Redesign of a two-helix minibinder against a bacterial nucleotidyltransferase domain

The target was a polymerase beta nucleotidyltransferase domain-containing protein from Bacteria. The chosen site lay entirely on helices and posed a mixed chemical problem: a strip of leucine, valine and alanine side chains had to be covered by apolar groups, while the arginines and glutamates around it needed polar or charged partners. The binder was an 80-residue minibinder that met this surface with two helices. The structures and outcomes described here were all predicted by computation; none was measured in an experiment.

Target sequence: MPAAAHPRAAHAAWYPASVNLREALAAICRQFEVEALYVFGSRAAEVFACVQGLGALASSTSDVDVGVLPMSSRLSDPRERVRLADAMEHLLGGPRVDLVMLPEADPYLALDVVSGELLYCADAVRQAEYELYALRRAGDLAPFERERRALLLTGSTP

Starting design: MSEEEKIANEMIEFAKKLLKMYFEYSSMFDEEFEKVKKSGKITPEQLKKLSELDEIASELSKEHNEAINETIRFLKQIMK

Folding the sequences together gives this model.
Amino acid sequence: MPAAAHPRAAHAAWYPASVNLREALAAICRQFEVEALYVFGSRAAEVFACVQGLGALASSTSDVDVGVLPMSSRLSDPRERVRLADAMEHLLGGPRVDLVMLPEADPYLALDVVSGELLYCADAVRQAEYELYALRRAGDLAPFERERRALLLTGSTP
Amino acid sequence: MSEEEKIANEMIEFAKKLLKMYFEYSSMFDEEFEKVKKSGKITPEQLKKLSELDEIASELSKEHNEAINETIRFLKQIMK
């Protein structure tokens, strides 16, 4: 029996050290019929590095914010969303995972999500098309803001 | 990832930067206009600054739309 300095760091995730987190995450995404998965918010870079095998998640009470582009109607069921979040929590070793469903997000939230880090996509072209859609949605607010600014300046000038 | 996919992603990142700059300048306009609302009048210097901020934001919006349209055309070409 080795007295071992069996390293807790080698098991920072709840999986054996030989498990590739990127591949395990991809398997979860395929199971739940996810088209694209993003991490965003304050822990985005940390989680991205962890999934790439470049670091471990720090102990923290902060949630991990995750954006989901669904491939099908599977994630219309709230119970399936809970199961997806639970699977990700187990994979990442215990931080809470807060899911944002991109089809339900307002334009500013969707922009924030796609400005984070991409963890998985099923198809690179469909993912790029979604990001263009999100950028166009947010950008389409600009003409209304220009008109508002023009009215403000007209109403304020002598 | 193919070379074309890398190019498309770079084009999308450029469009993201333009949109973020748009929101920054739009916010600066709103902040400056709050000073006008508080004072109840606008100086020639404030009018000039507000007009410049509006023009920059509008130009960034146009550049963003052009970048989006160019990226869509590029994606359609590589799908053929």

In the starting model, binder helix 1 ran from E5, near target A124, to F33, near target L152 and S156. Helix 2 ran back the other way, from L50 at target L153 to M79 at target V125. Between these ends, binder L19, F23 and F29 covered target L111, L135, Y108 and L153. Binder K16 paired with target E131, and binder D54 with target R146 and R149. Each mutant below was built on the running best.

1. The first mutant carried M79->Q, near the end of helix 2, where M79 had rested against target V125. The mutant is expected to be a stronger binder, and Q79 entered the running best. Q79 still lay against V125, so the listed contacts do not explain the gain; a polar side chain may simply suit a site with the charged E129 nearby.

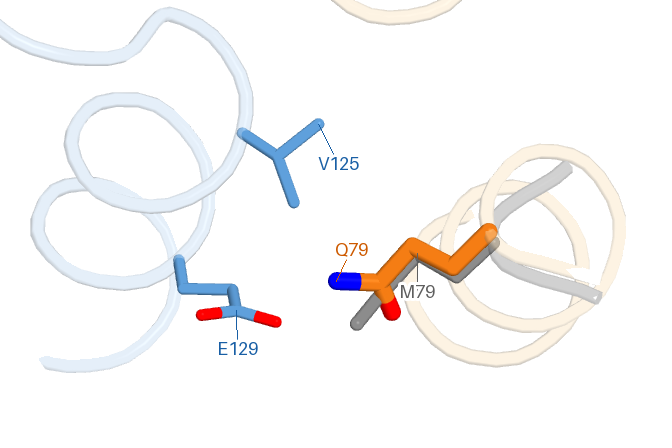
M79->Q in close-up, with the old side chain in gray, the new one in orange, and target V125 and E129 in blue. Each close-up shows one of several predicted models, with close polar atoms joined by dashes; only those that persist from model to model count as bonds in the text.

2. The next mutation, L19->A, fell in the middle of helix 1, where L19 had filled the space against target L111 and L135. Predicted affinity fell sharply, and L19 was retained. A19 reached only L111, and contacts elsewhere were lost too, including that of binder D54 with target R146. The likely reason is size: alanine is too small to cover this apolar patch.

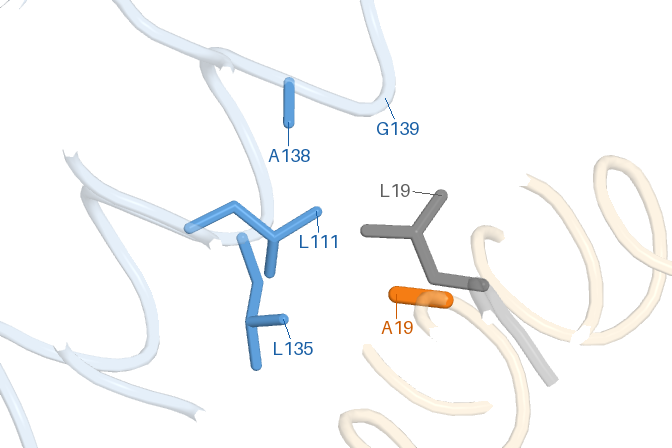
L19->A in close-up, with target L111, L135, A138 and G139.

3. In helix 2, N69 had hydrogen-bonded with target R136, and the mutation tested was N69->H. The modelled interface deteriorated, so N69 stayed. H69 kept only a marginal contact with R136, and the hydrogen bond from the binder H64 side chain to the backbone of L135 disappeared as well. Histidine probably replaced the lost polar contact poorly.

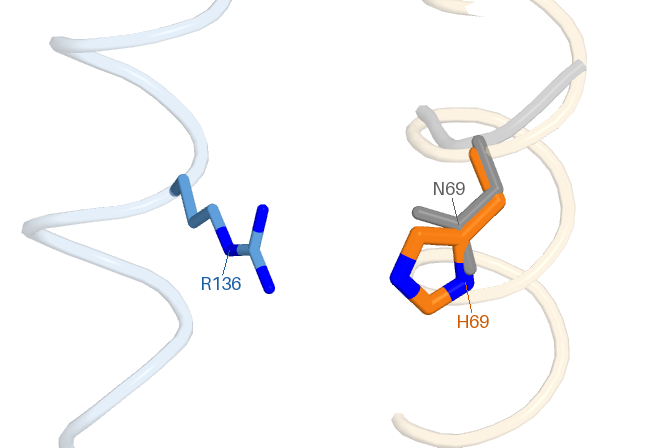
N69->H in close-up, with target R136.

4. Four mutations were combined along helix 1: E5->R, L19->Y, F29->H and D30->N. The old residues had touched target A124 (E5), L111 and L135 (L19), and R149 and L153 (F29), while D30 had formed a salt bridge with R148. This mutant is expected to be a much weaker binder, and none of the four was kept. Y19 spread over L111, A138 and G139, while binder F23 lost both Y108 and L111. H29 gave up L153 for a hydrogen bond with R149, and N30 could no longer form a salt bridge. Lost apolar cover and lost charge pairing may both have contributed, but the combination does not show which mattered most.

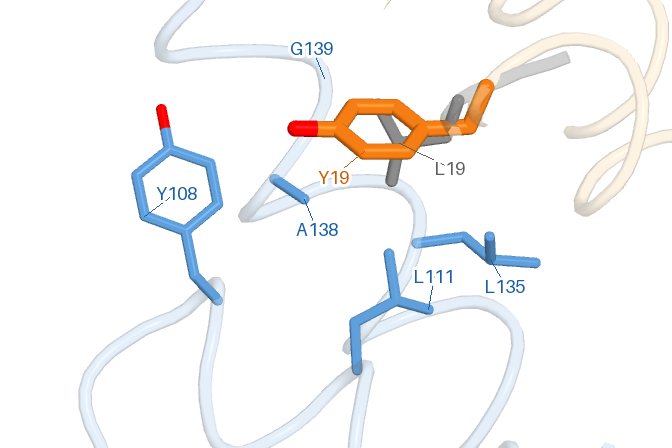
L19->Y in close-up, with target Y108, L111, L135, A138 and G139.

5. Two mutations were then paired: L19->I, at the position facing target L111 and L135, and S58->N in helix 2, where S58 had lain against R146 and hydrogen-bonded with it. Predicted affinity rose, and both I19 and N58 joined the running best. I19 lay against L111 and A138, while N58 stayed against R146 and hydrogen-bonded with R149. Binder Y22 also gained a hydrogen bond with R149, although D54 lost its salt bridge with R146. Isoleucine kept the apolar character needed here, and asparagine offered a longer polar group than serine; the two effects were not separated.

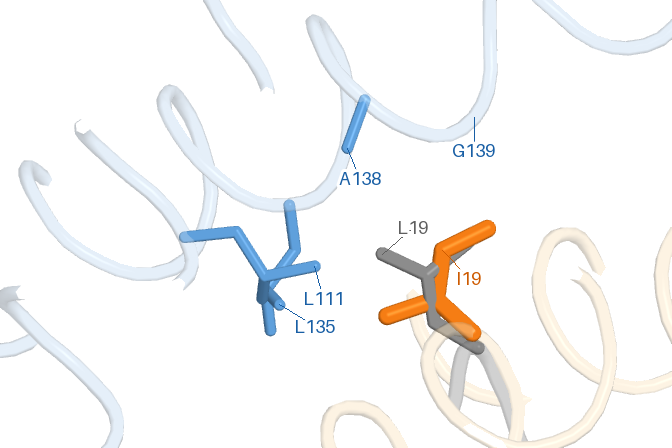
L19->I in close-up, with target L111, L135, A138 and G139.

6. At the far end of helix 1, F33 lay against target L152, and F33->W tested a larger aromatic ring. Predicted affinity was essentially unchanged, and F33 was kept. W33 covered L152 and also S156, so the added surface appeared to bring no net benefit.

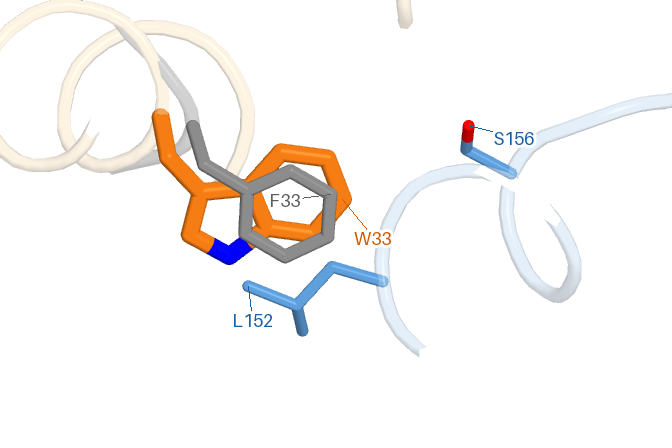
F33->W in close-up, with target L152 and S156.

7. A15->R and F29->A came together in helix 1. A15 had made only a slight contact with target L135, whereas F29 had covered R149 and L153. The mutant was predicted to bind far more weakly, and neither mutation was retained. The model did not place the mutant reliably on the target, so no new contacts can be read from it. Losing a large aromatic ring at position 29 is a plausible cause, but a bulky charge at position 15 could equally have done the damage.

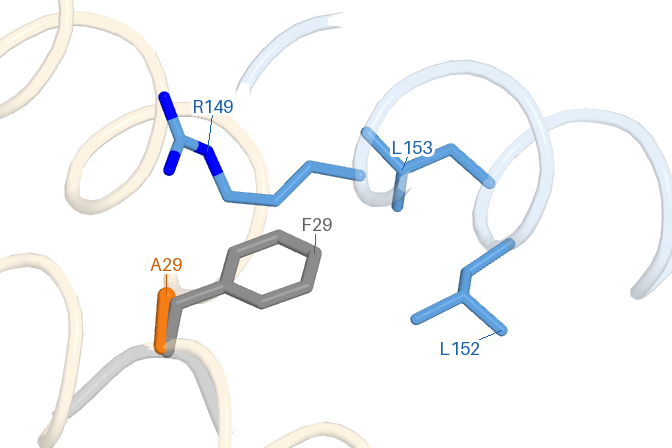
F29->A in close-up, with the variant laid onto the earlier design's pose and target R149, L152 and L153 shown.

8. The following mutant combined I19->N, S51->D, I72->L and Q79->R. I19 had rested on target L111 and A138; S51 and I72 had sat at the margin, near L153 and near L132 and R136 respectively; Q79 had touched V125 and hydrogen-bonded with E129. The modelled interface deteriorated severely, and the running best stood. The binder shifted on the target. N19 now met L135, D51 had no lasting partner, L72 lay against L132, R79 remained on V125, and K16 lost its packing against V114. A polar asparagine in the apolar centre is a likely contributor, though not an isolated one.

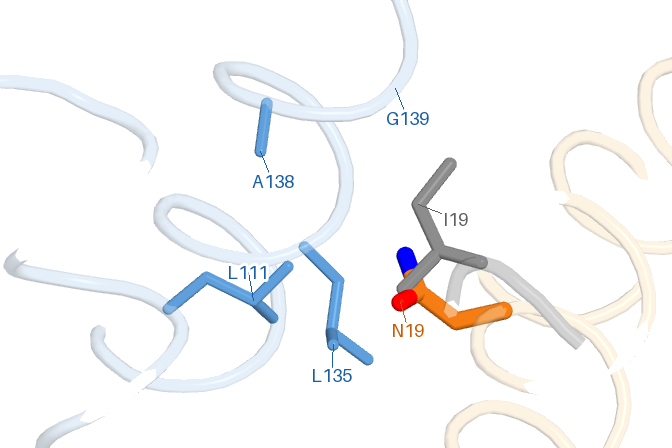
I19->N in close-up, with target L111, L135, A138 and G139.

9. Neighbouring positions were changed in I19->V and K20->F. I19 had covered target L111 and A138, and K20 had only skirted S115. The pair is expected to be a weaker binder, and I19 and K20 remained. V19 kept L111 but lost A138, while F20 lay against L111 and S115. The smaller valine may have left part of the patch uncovered, and the new phenylalanine contacts did not compensate.

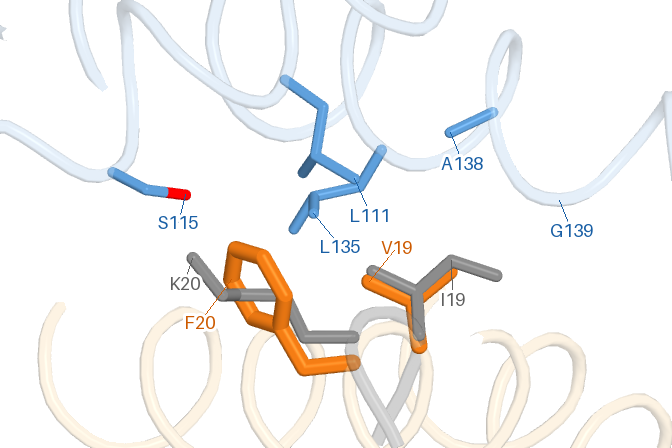
I19->V and K20->F in close-up, with target L111, S115, L135, A138 and G139.

10. F29->Y and N58->F altered both helices where they faced the target's arginines. F29 had covered R149 and L153; N58 had lain against R146 and hydrogen-bonded with R149. The prediction showed no real change, and both original residues stayed. Y29 kept R149 but not L153, and F58 kept R146 without the hydrogen bond. Binder D30 gained a salt bridge with R149, and D54 exchanged R149 for R146. Gains and losses seem to have balanced, perhaps because aromatic rings can also rest against arginine.

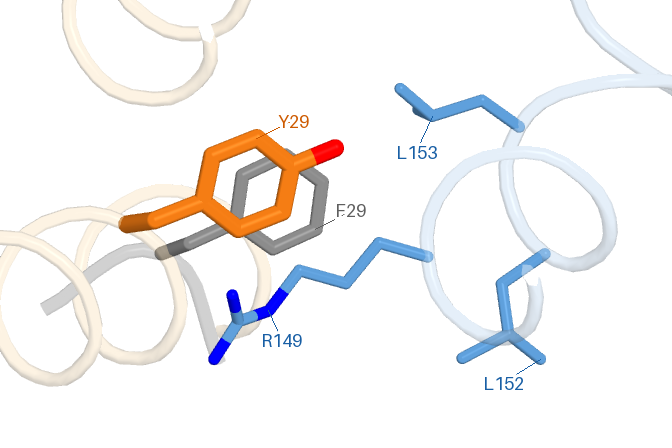
F29->Y in close-up, with target R149, L152 and L153.

11. D54 in helix 2 lay against target R149 and formed a salt bridge with it; D54->E lengthened the acid by one carbon. The mutant was predicted to bind about as well as the running best, which kept D54. E54 preserved both contacts, consistent with the negative charge mattering more than the exact length.

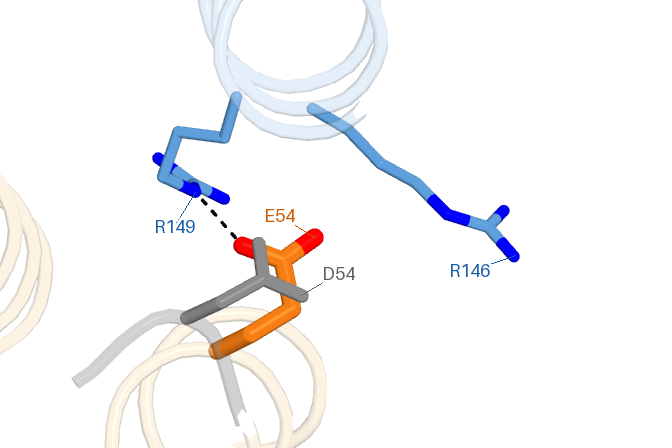
D54->E in close-up, with target R146 and R149.

12. F23->P and L50->M were introduced together. F23 had covered target Y108, L111 and A138, and L50 had rested on L153. Predicted affinity was far lower, and neither was adopted. P23 held no lasting contact with the target, whereas M50 still met L153. The proline is the likelier culprit, since it removes the aromatic ring and disfavours a helix, but the two were not tested apart.

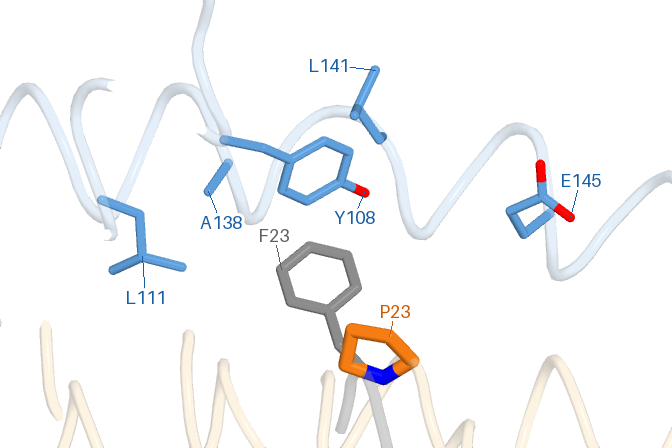
F23->P in close-up, with target Y108, L111, A138, L141 and E145.

13. Another set joined K20->A, S26->T, F33->L and D54->P. K20 had skirted target S115, S26 had hydrogen-bonded with E145 and R149, F33 had covered L152, and D54 had paired with R149. The mutant is expected to be a far weaker binder, and all four original residues were kept. A20 and T26 had no stable partners, L33 stayed on L152, and P54 barely reached R149. Y22 and N58 also lost their hydrogen bonds with R149. Loss of the acid at position 54 probably hurt, as proline cannot pair with arginine, but its share is unknown.

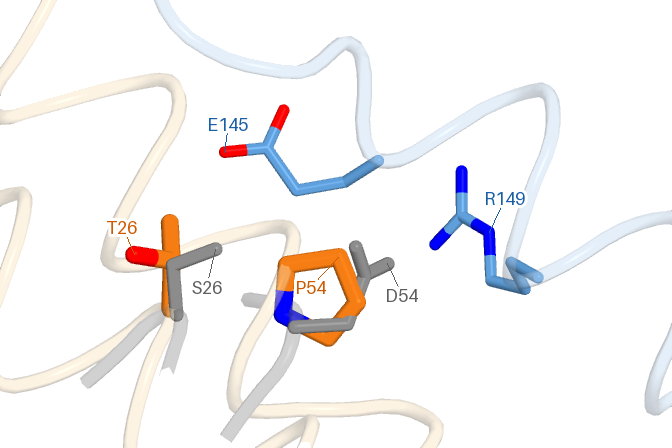
S26->T and D54->P in close-up, with target E145 and R149.

14. H64->I stood alone in helix 2, where the H64 side chain had hydrogen-bonded to the backbone of target L135 and lain against that residue. The modelled interface deteriorated greatly, and H64 was retained. I64 made no lasting contact, and the hydrogen bonds of Y22 and S26 with R149 vanished too. Isoleucine has no polar side-chain group with which to replace the lost hydrogen bond.

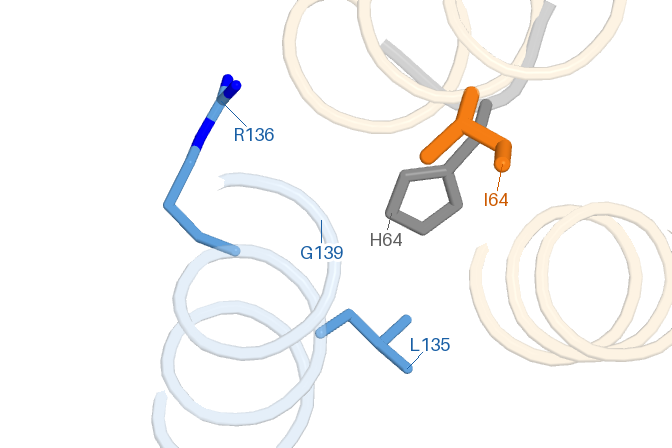
H64->I in close-up, with target L135, R136 and G139.

15. Four positions changed in E5->M, N9->F, K20->H and I72->T. E5 had lain against target A124; N9 had grazed Q127 and A128, K20 S115, and I72 L132 and R136. Predicted affinity was higher, and all four mutations were carried forward. M5 covered A124 and V125, F9 lay against A124, Q127 and A128, and H20 met L111 and hydrogen-bonded with S115. T72 remained marginal. Added apolar surface near A124 probably helped, although the four contributions were not separated.

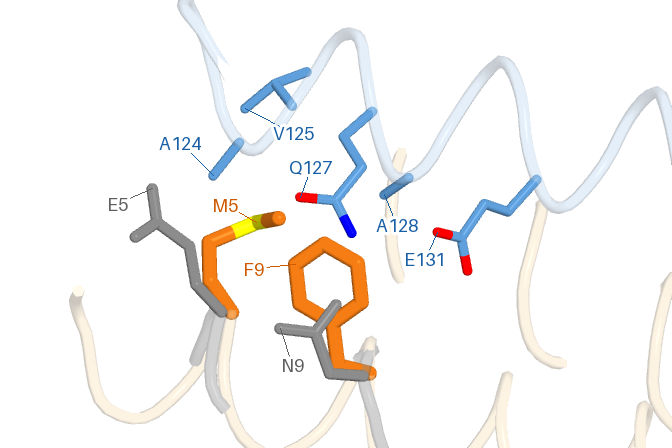
N9->F and E5->M in close-up, with target A124, V125, Q127, A128 and E131.

16. A57 sat at the edge of helix 2, just within reach of target R149, and A57->G removed its small side chain. The outcome was indistinguishable from the running best, which kept A57. G57 had no lasting contact. So little had been touched there that little could be lost.

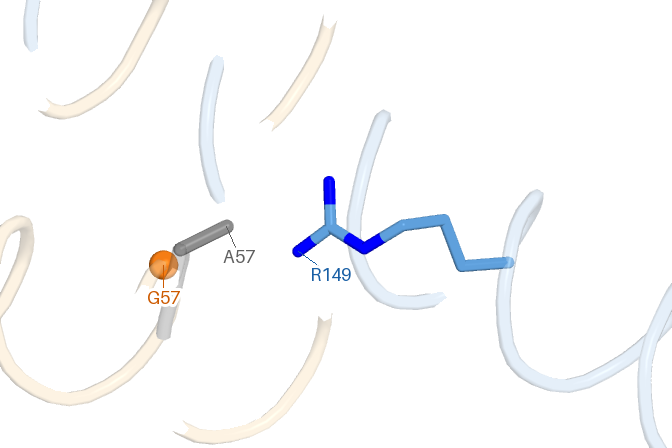
A57->G in close-up, with target R149.

17. This mutant combined F9->D, H20->K, Y22->K and Q79->M. F9 had covered target A124, Q127 and A128; H20 had met L111 and S115; Y22 had lain against A142 and hydrogen-bonded with R149; Q79 had touched V125. The mutant is expected to be a weaker binder, and none of its mutations was kept. D9 only grazed A128 and K20 only grazed S115. K22 formed a salt bridge with E145, and M79 lay against V125 and E129. Replacing apolar F9 with a charged residue probably cost cover, but the other changes may have contributed.

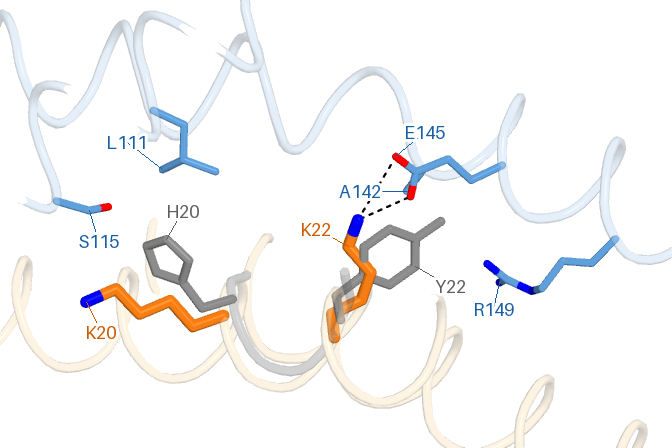
Y22->K and H20->K in close-up, with target L111, S115, A142, E145 and R149.

The overall best was the mutant of paragraph 15, which combined M79->Q, L19->I, S58->N, E5->M, N9->F, K20->H and I72->T. It is predicted to bind far more strongly than the starting design.

Final design: MSEEMKIAFEMIEFAKKLIHMYFEYSSMFDEEFEKVKKSGKITPEQLKKLSELDEIANELSKEHNEAINETTRFLKQIQK

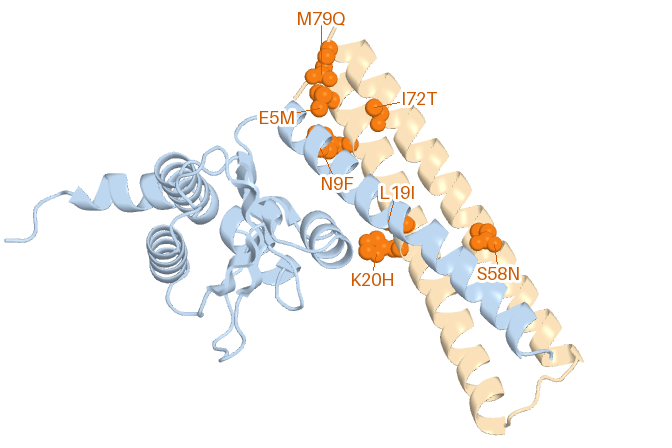
The whole final complex, with the target in pale blue, the binder in pale orange, and the side chains that differ from the start as orange spheres.

Taken together, the predictions favor a binder with a continuous apolar face on helix 1 and well-placed polar groups on helix 2. Position 19 carries the centre: it calls for a leucine-sized aliphatic side chain against target L111, with L135 or A138 beside it. Alanine alone was much too small there, and tyrosine, asparagine and valine all appeared in weaker mutants, though never alone. Positions 23 and 29 appear to need aromatic rings. Tyrosine was tolerated at 29 alongside a second change, while proline at 23 and alanine or histidine at 29 occurred in much weaker combinations. At 33, phenylalanine and tryptophan served equally well. Near target A124 and A128, apolar residues at 5 and 9 are favored, with less certainty because they arrived together.

On helix 2, H64 and N69 are best left alone, since single mutations there removed polar contacts and lowered predicted affinity. Position 54 wants an acid facing target R149, and aspartate and glutamate were equivalent. Position 79 favored glutamine over methionine when tested alone. The changes to avoid are a shrunken or polar residue at the apolar centre, proline within either helix, and the loss of polar partners for target R136, R149 and the L135 backbone.